# Mutational analysis of a minibinder against an HTH marR-type domain-containing protein

The target was an HTH marR-type domain-containing protein.

Target sequence: MTATDPALTALAQGWCALSLLHGRIEAHIERALQTKHDLSVREYSLLDVLSRQHDGEGGHLQMKQVADAVVLSQSATTRLVTRLEDRGLLSRYLCPTDRRGIYTNVSEAGLKLLEEARPTNEAALREALDAAAQNPELAPLVKAVETLRVPA

Starting binder sequence: SSEEEEEEAEEVRELIRSTIAEMIALVRFFRRNGASPEGIARLMEFFRPNLDAMRELKRKYGIQ

Predicted starting complex, target first:
Amino acid sequence: MTATDPALTALAQGWCALSLLHGRIEAHIERALQTKHDLSVREYSLLDVLSRQHDGEGGHLQMKQVADAVVLSQSATTRLVTRLEDRGLLSRYLCPTDRRGIYTNVSEAGLKLLEEARPTNEAALREALDAAAQNPELAPLVKAVETLRVPA
Amino acid sequence: SSEEEEEEAEEVRELIRSTIAEMIALVRFFRRNGASPEGIARLMEFFRPNLDAMRELKRKYGIQ
Repeated sequence: MTATDPALTALAQGWCALSLLHGRIEAHIERALQTKHDLSVREYSLLDVLSRQHDGEGGHLQMKQVADAVVLSQSATTRLVTRLEDRGLLSRYLCPTDRRGIYTNVSEAGLKLLEEARPTNEAALREALDAAAQNPELAPLVKAVETLRVPA
Repeated sequence: SSEEEEEEAEEVRELIRSTIAEMIALVRFFRRNGASPEGIARLMEFFRPNLDAMRELKRKYGIQ
């Protein structure tokens, strides 16, 4: 089975490394955001994604695009949006150019919270990457991603 | 040709799907956190052995 198929072994090992790094980063960020801002990492990501939806031309994000960006199912994303709306961090609007679409936007309270939380997220990400670099199985992946913050 | 073969193929299919999902999630996560195009390219190069393994497994198990 797995022991006799090098491709299966390689894929399983690759999946484990990706999953471990991603999980460690998210767990650390989750603790920092919950402690300082009463936000989950998914709530932070949703606010961040939605705060940028108007930066591009014609840039109303449909729920599918939001779900893809935060890596959740559409139903899970909808429930999260509803919870943030109930907290006053998001508000709904009708898109003038898409009469079948109801969209959501980040409220003034949501923008303020996002900007207060951004340094916490950035520091926690750095801390998590530094910790992962101490693990020989993760260090090559951490090195690959560290150039993302500093242009070569 | 057995229940074991069918279970193994399903496990392989799920592993491929899960790995793709993690790759996409990681790319999108780092893009949101300021990744340069060069940085994303390096991450994709890191993924290449996994993509090669997926291609071989798809061929071996008849996975689309």

All structures were modeled, and the effects on binding are predictions that have not been tested by experiment.

## Round 1: F30->Q

The starting design served as the first baseline. In its first helix, F30 rested against target V145 and L148. The mutation F30->Q was predicted to impair binding severely and was discarded. The mutant could not be placed on the target with confidence, probably because a polar amide was a poor substitute for a large ring among aliphatic side chains.

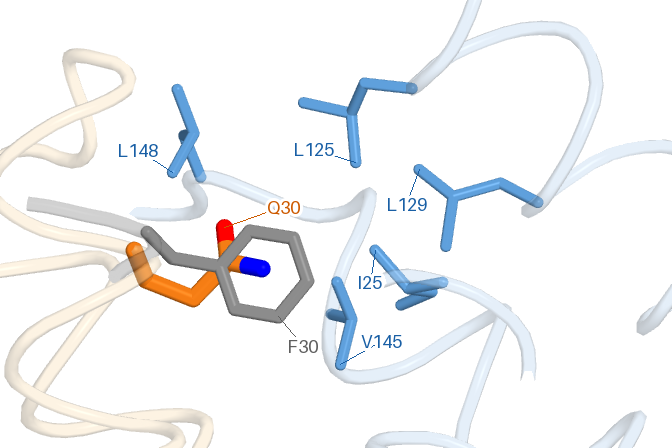
F30->Q is shown with the old side chain in gray, the new one in orange, and target I25, L125, L129, V145 and L148 in blue. Here and below, any dashes link polar atoms that lie close in one sampled model; a bond that most other predictions lack is treated as absent in the text.

## Round 2: F29->Q

The neighboring binder residue, F29, lay against target I25, I29 and L125 and was likewise changed to glutamine. Predicted binding was greatly impaired, and the baseline stood. No reliable complex emerged, which suggested that this hydrophobic patch needed a nonpolar partner.

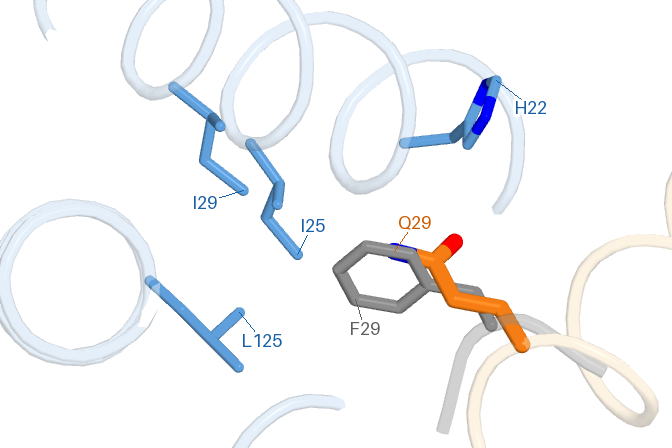
F29->Q is shown with target H22, I25, I29 and L125.

## Round 3: F46->M

On the binder's second helix, F46 contacted target P140 and L141. Its replacement by methionine was predicted to impair binding strongly and was not kept. M46 touched target L141 and A144 but not P140, while binder A53 gained a contact with target L11. These modest shifts did not explain so large an effect, although ordering a long, flexible side chain may have carried a cost.

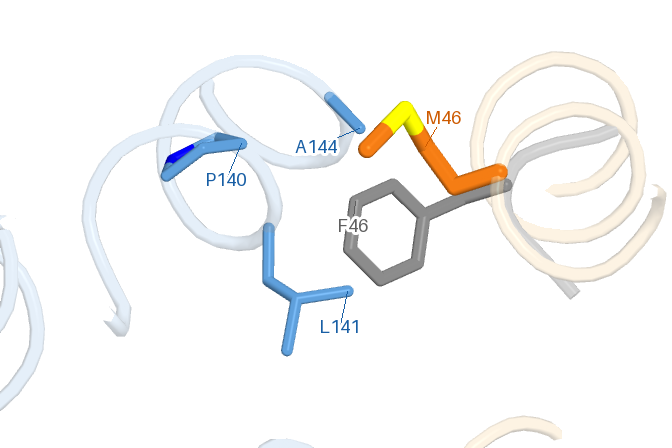
F46->M is shown beside target P140, L141 and A144.

## Round 4: E22->Y

Binder E22, in the first helix, leaned on target S19 and formed a hydrogen bond with target H22. With tyrosine in its place, modeled binding was heavily impaired, so glutamate stayed. The binder's position became uncertain. The bulky ring may have been unable to reproduce the carboxylate's bond to the histidine.

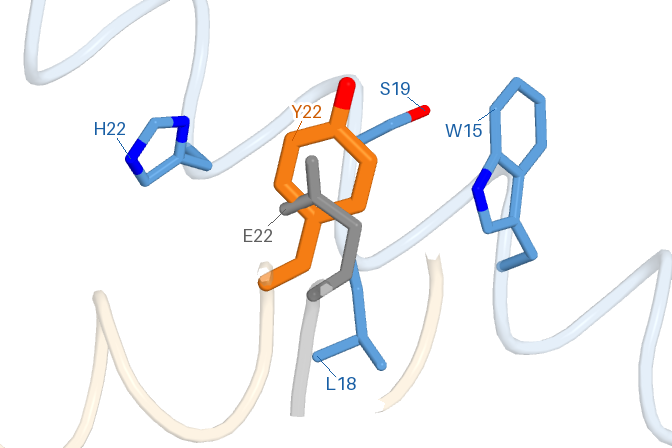
E22->Y is shown with target W15, L18, S19 and H22.

## Round 5: E22->S

The same glutamate, the partner of target S19 and H22, was next shortened to serine. This mutation was also predicted to impair binding severely and was dropped. It gave no dependable bound structure. Polarity alone seemed insufficient, perhaps because the serine hydroxyl could not reach the histidine.

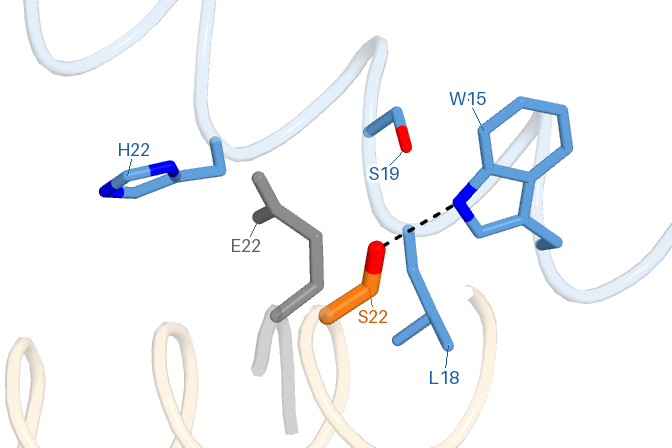
E22->S is shown near target W15, L18, S19 and H22.

## Round 6: L57->F

Toward the end of the second helix, binder L57 nestled among target A7, L8 and L11. The prediction for L57->F was a large impairment of binding, and leucine was retained. No convincing arrangement of the two chains was found. Since both residues are hydrophobic, the likely difficulty was fitting a larger, flat ring against the target helix.

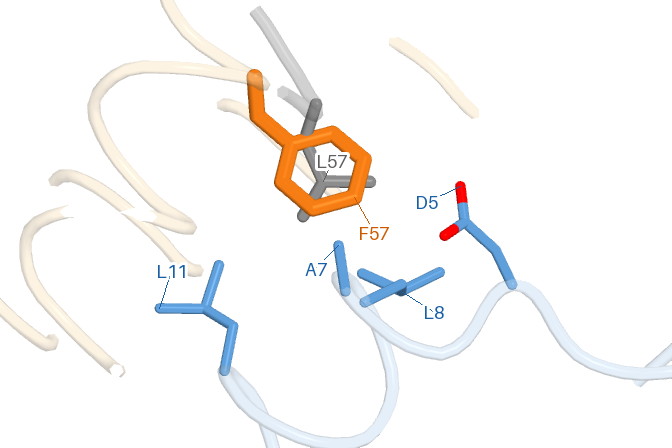
L57->F is shown with target D5, A7, L8 and L11.

## Round 7: L26->G

Binder L26, in the first helix, sat against target H22 and was mutated to glycine. Binding was predicted to be sharply impaired, leaving the baseline as it was. The mutant's contacts could not be assigned reliably. Glycine removes the side chain and also tends to destabilize helices, and either effect could have contributed.

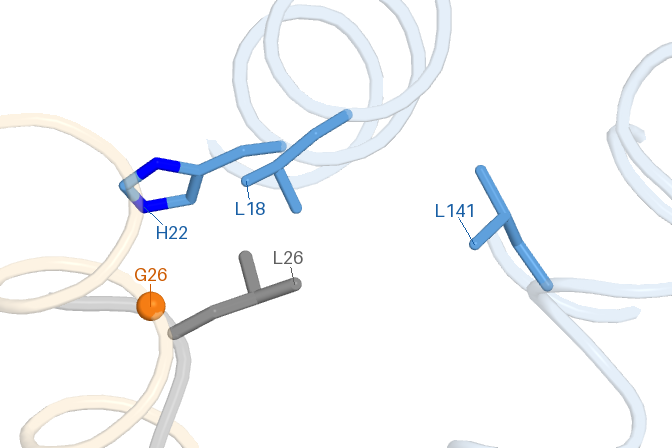
L26->G is shown beside target L18, H22 and L141.

## Round 8: E22->R

Arginine reversed the charge of binder E22, next to target S19 and H22. The change was predicted to impair binding greatly and was rejected. Again there was no trustworthy complex. Taken together, the tyrosine, serine and arginine mutants suggested that the histidine favored a hydrogen-bond acceptor with the reach and negative charge of glutamate.

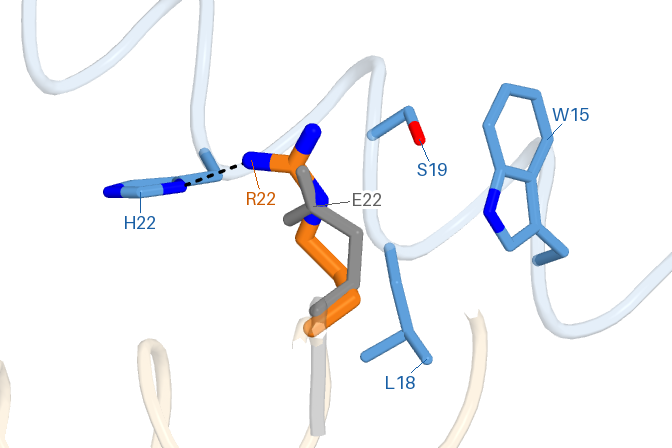
E22->R is shown with target W15, L18, S19 and H22.

## Round 9: I16->V

In the binder's first helix, I16 only grazed target L11. Trimming it by one carbon to valine was predicted to impair binding severely, and isoleucine stayed. The binder no longer had a well-defined placement. So marginal a contact could not account for this, though I16 may have supported the binder's own core.

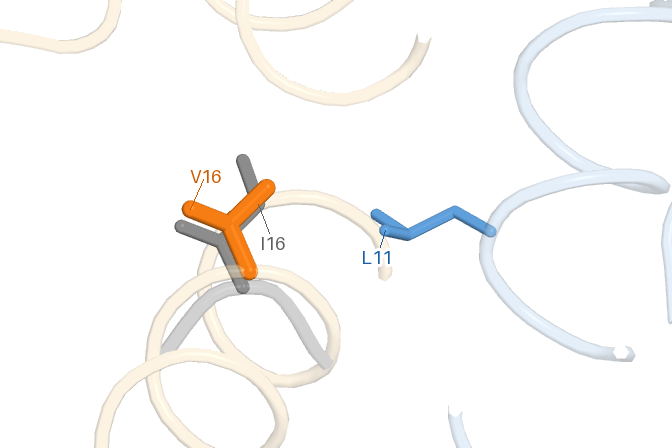
I16->V is shown near target L11.

## Round 10: F29->L

Leucine replaced binder F29, whose ring had covered target I25, I29 and L125. The mutation was predicted to improve binding and entered the baseline. Of those partners, L29 kept only I25. Elsewhere, binder F30 gained target L129, and binder R32 lost its hydrogen bond to the backbone of target A69. Unlike glutamine, leucine preserved the nonpolar character of the site, and its smaller size may have let F30 settle more favorably.

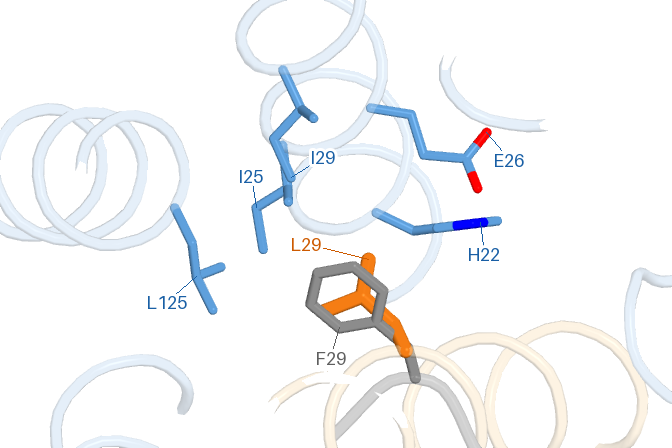
F29->L is shown with target H22, I25, E26, I29 and L125.

## Round 11: F46->V

In the new baseline, binder F46 touched target P140, L141 and A144. Substituting valine improved predicted binding, and the mutation was carried forward alongside F29->L. V46 contacted target L141 and A144, while binder L26 exchanged target L141 for L18. Methionine had reached the same residues as valine, so the contacts alone did not separate them. A compact, branched side chain may have fitted better, although the two mutations were made on different baselines.

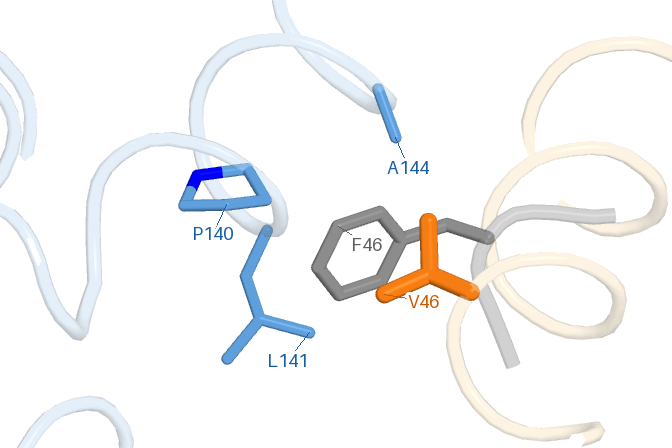
F46->V is shown beside target P140, L141 and A144.

## Round 12: M54->I

Binder M54, on the second helix, met target L11 and was changed to isoleucine. Predicted binding was essentially unchanged, so methionine remained. I54 kept the same partner, while binder M23 lost touch with target L18. Either hydrophobic side chain appeared able to cover L11.

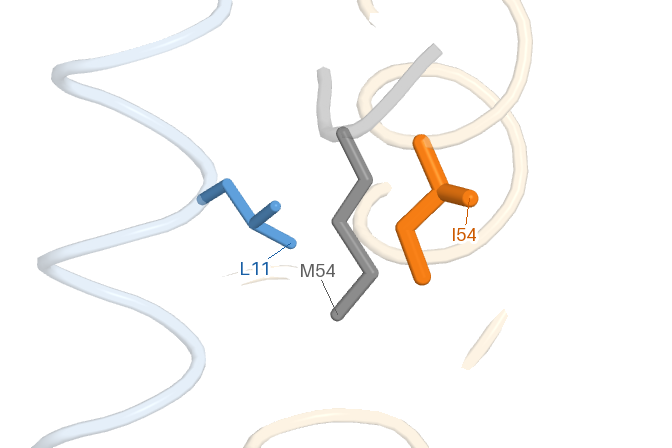
M54->I is shown with target L11.

## Round 13: L26->F

Binder L26, by then in contact with target L18 and H22, was enlarged to phenylalanine. This was predicted neither to improve nor to impair binding appreciably, and it was not adopted. The ring kept both partners and added target L21, but binder M23 lost target L18 and binder F30 lost target L129. The gain and losses may have canceled. Set against glycine, the result pointed to a need for a substantial nonpolar side chain.

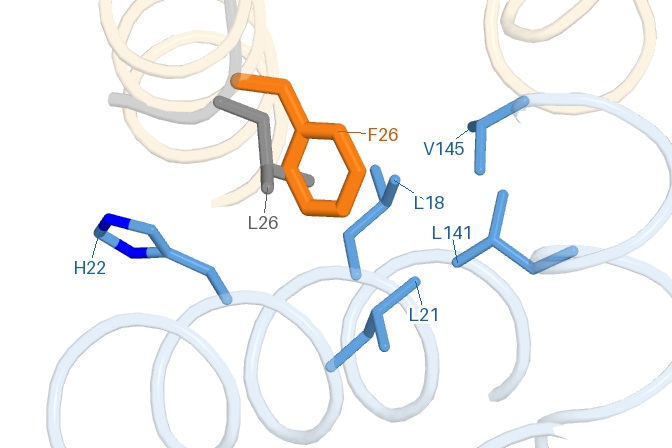
L26->F is shown among target L18, L21, H22, L141 and V145.

## Round 14: M23->Q

In the first helix, binder M23 lay against target L18. Glutamine at this position made little difference to modeled binding, and the baseline was kept. Q23 still reached L18, although contacts were lost between binder A25 and target H22 and between binder L26 and target L18. Glutamine's similar length probably allowed its methylene groups to stand in for those of methionine.

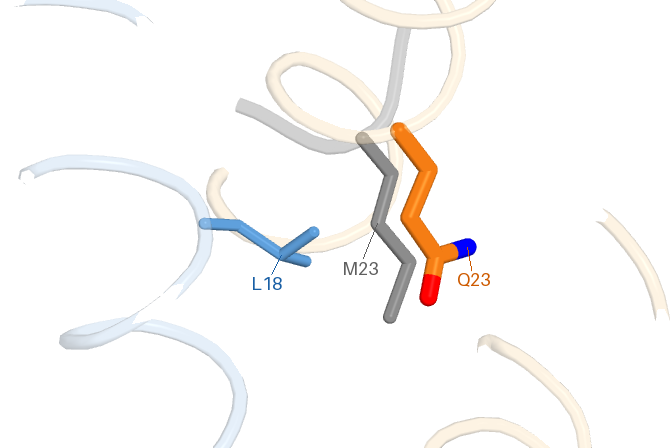
M23->Q is shown next to target L18.

## Round 15: N50->L

Binder N50, on the second helix, made only glancing contact with target A10, L11 and G14. Mutation to leucine left predicted binding about level and was not carried forward. L50 sat more fully against target L11 and G14, while binder R28 lost target V71. Extra hydrophobic contact here apparently brought no net benefit.

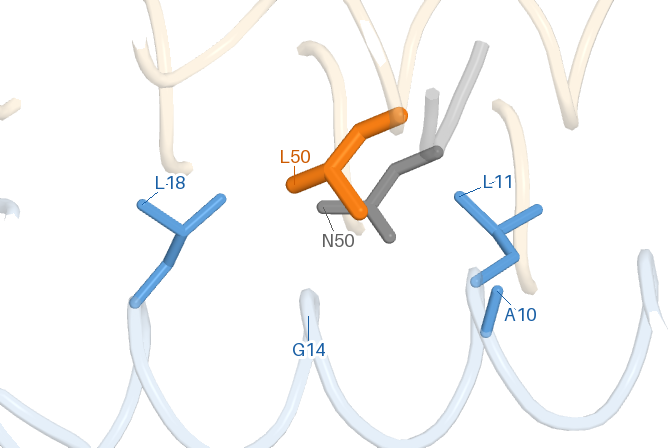
N50->L is shown with target A10, L11, G14 and L18.

## Round 16: F30->I

Isoleucine took the place of binder F30, which in this baseline contacted target L129 and V145. A large impairment of binding was predicted, and phenylalanine stayed. I30 touched target V145 and R149 but not L129.

The changes spread along the first helix. Binder T19 lost target W15, binder L26 lost target L18, and binder N33 lost its hydrogen bond to target N121. Binder L29 gained target H22 and E26, while binder R32 came close to the like charge of target R52. With both glutamine and isoleucine disfavored, the aromatic ring's size and shape probably helped to seat the whole helix.

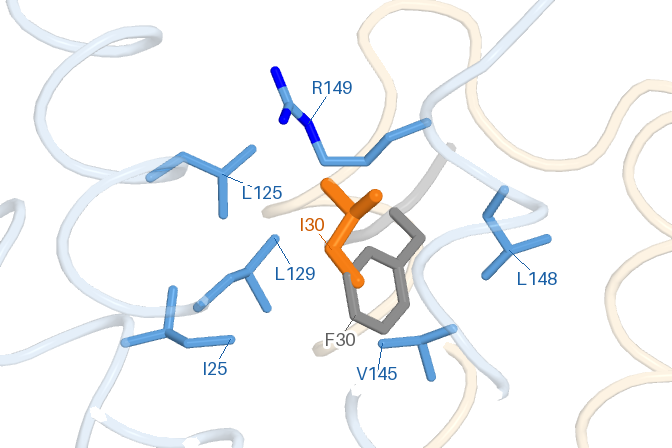
F30->I is shown with target I25, L125, L129, V145, L148 and R149.

## Round 17: G39->D

Early in the second helix, binder G39 just brushed target L148. Aspartate here was predicted to improve binding, and it joined F29->L + F46->V in the baseline. D39 lay against target V145 and T147 and hydrogen-bonded to the threonine. Binder R42 gained contact with target A144 and a hydrogen bond to its backbone, and binder R32 recovered its bond to the backbone of target A69. Binder S18 and A25 lost their contacts with target W15 and H22, respectively. The new polar interactions likely outweighed these losses, and replacing glycine may also have steadied the helix.

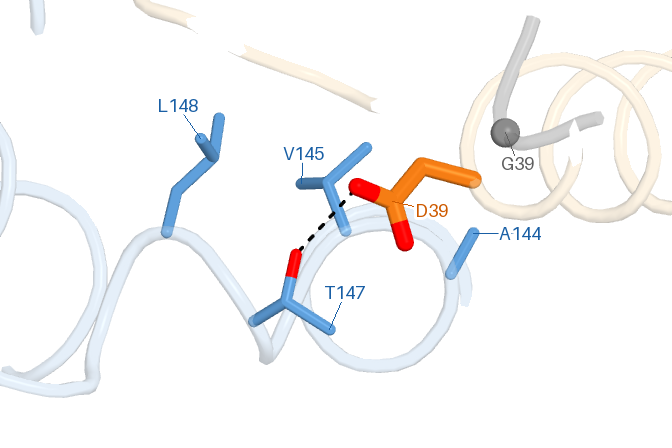
G39->D is shown beside target A144, V145, T147 and L148.

## Round 18: A53->L

Binder A53, which faced target A7 from the second helix, was enlarged to leucine. No clear change in binding was predicted, and alanine was retained. L53 spanned target A7, A10 and L11. Binder V12 and N50 gained target L8 and L11, respectively, and binder Y61 formed a hydrogen bond with target D5. In exchange, binder T19, R28 and E56 lost their respective contacts with target L11, V71 and A7. The added bulk seemed mainly to redistribute contact.

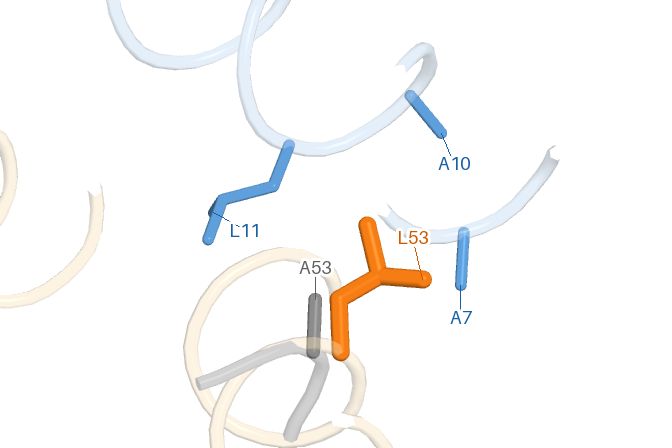
A53->L is shown with target A7, A10 and L11.

## Round 19: R32->K

Near the end of the first helix, binder R32 donated a hydrogen bond to the backbone of target A69. With lysine there, predicted binding remained much the same, and the baseline did not change. K32 had no persistent partner on the target, and binder R28 lost its bond to the backbone of target D68. These bonds therefore appeared to contribute little, perhaps because water could readily replace them.

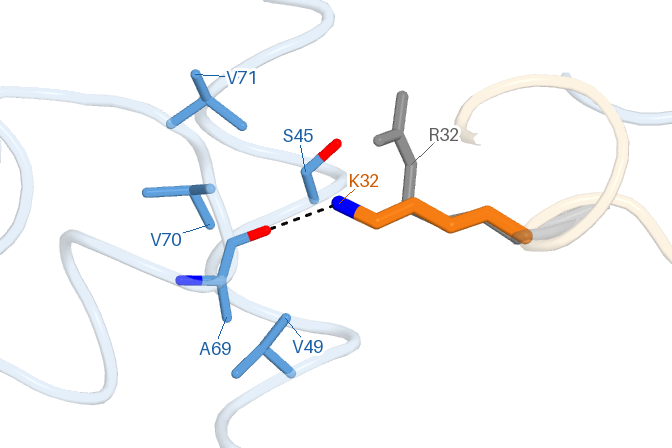
R32->K is shown near target S45, V49, A69, V70 and V71.

## The final design: F29->L + F46->V + G39->D

The best design carried F29->L + F46->V + G39->D. Together these mutations were predicted to improve binding greatly over the starting design, and the interface was modeled with confidence.

Final binder sequence: SSEEEEEEAEEVRELIRSTIAEMIALVRLFRRNGASPEDIARLMEVFRPNLDAMRELKRKYGIQ

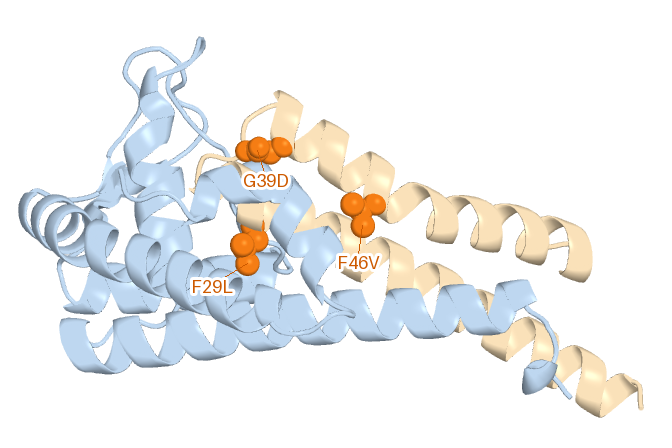
The final complex is shown with the target in pale blue, the binder in pale orange, and the side chains from F29->L + F46->V + G39->D as orange spheres.

## What the predictions favored

The predictions favored a helical binder with a long hydrophobic face of closely matched shape. Binder position 30 called for phenylalanine, which finally lay against target I25, L129, V145 and L148. Aromatic bulk was not favored everywhere, however. Leucine was preferred at binder position 29 against target I25, valine at 46 against target P140 and L141, and leucine at 57 among target A7, L8 and L11. Binder position 26 accepted either leucine or phenylalanine beside target L18 and H22. Binder L15, T19 and F47 also covered nonpolar target surface, but were never varied.

Among polar contacts, the models favored two acidic side chains on the binder: E22, bonded to target H22, and D39, bonded to target T147. The backbone bonds made by binder R28 and R32 seemed dispensable, and binder positions 23, 50, 53 and 54 each tolerated the one substitution tried, without gain.

The predictions argued against glutamine at binder positions 29 and 30, isoleucine at 30, glycine at 26, methionine at 46 and phenylalanine at 57, and against replacing E22 or shortening I16. Adding hydrophobic contact was not enough to improve predicted binding, which appeared to depend more on side chains that fitted their own sites while leaving the rest of the interface well seated.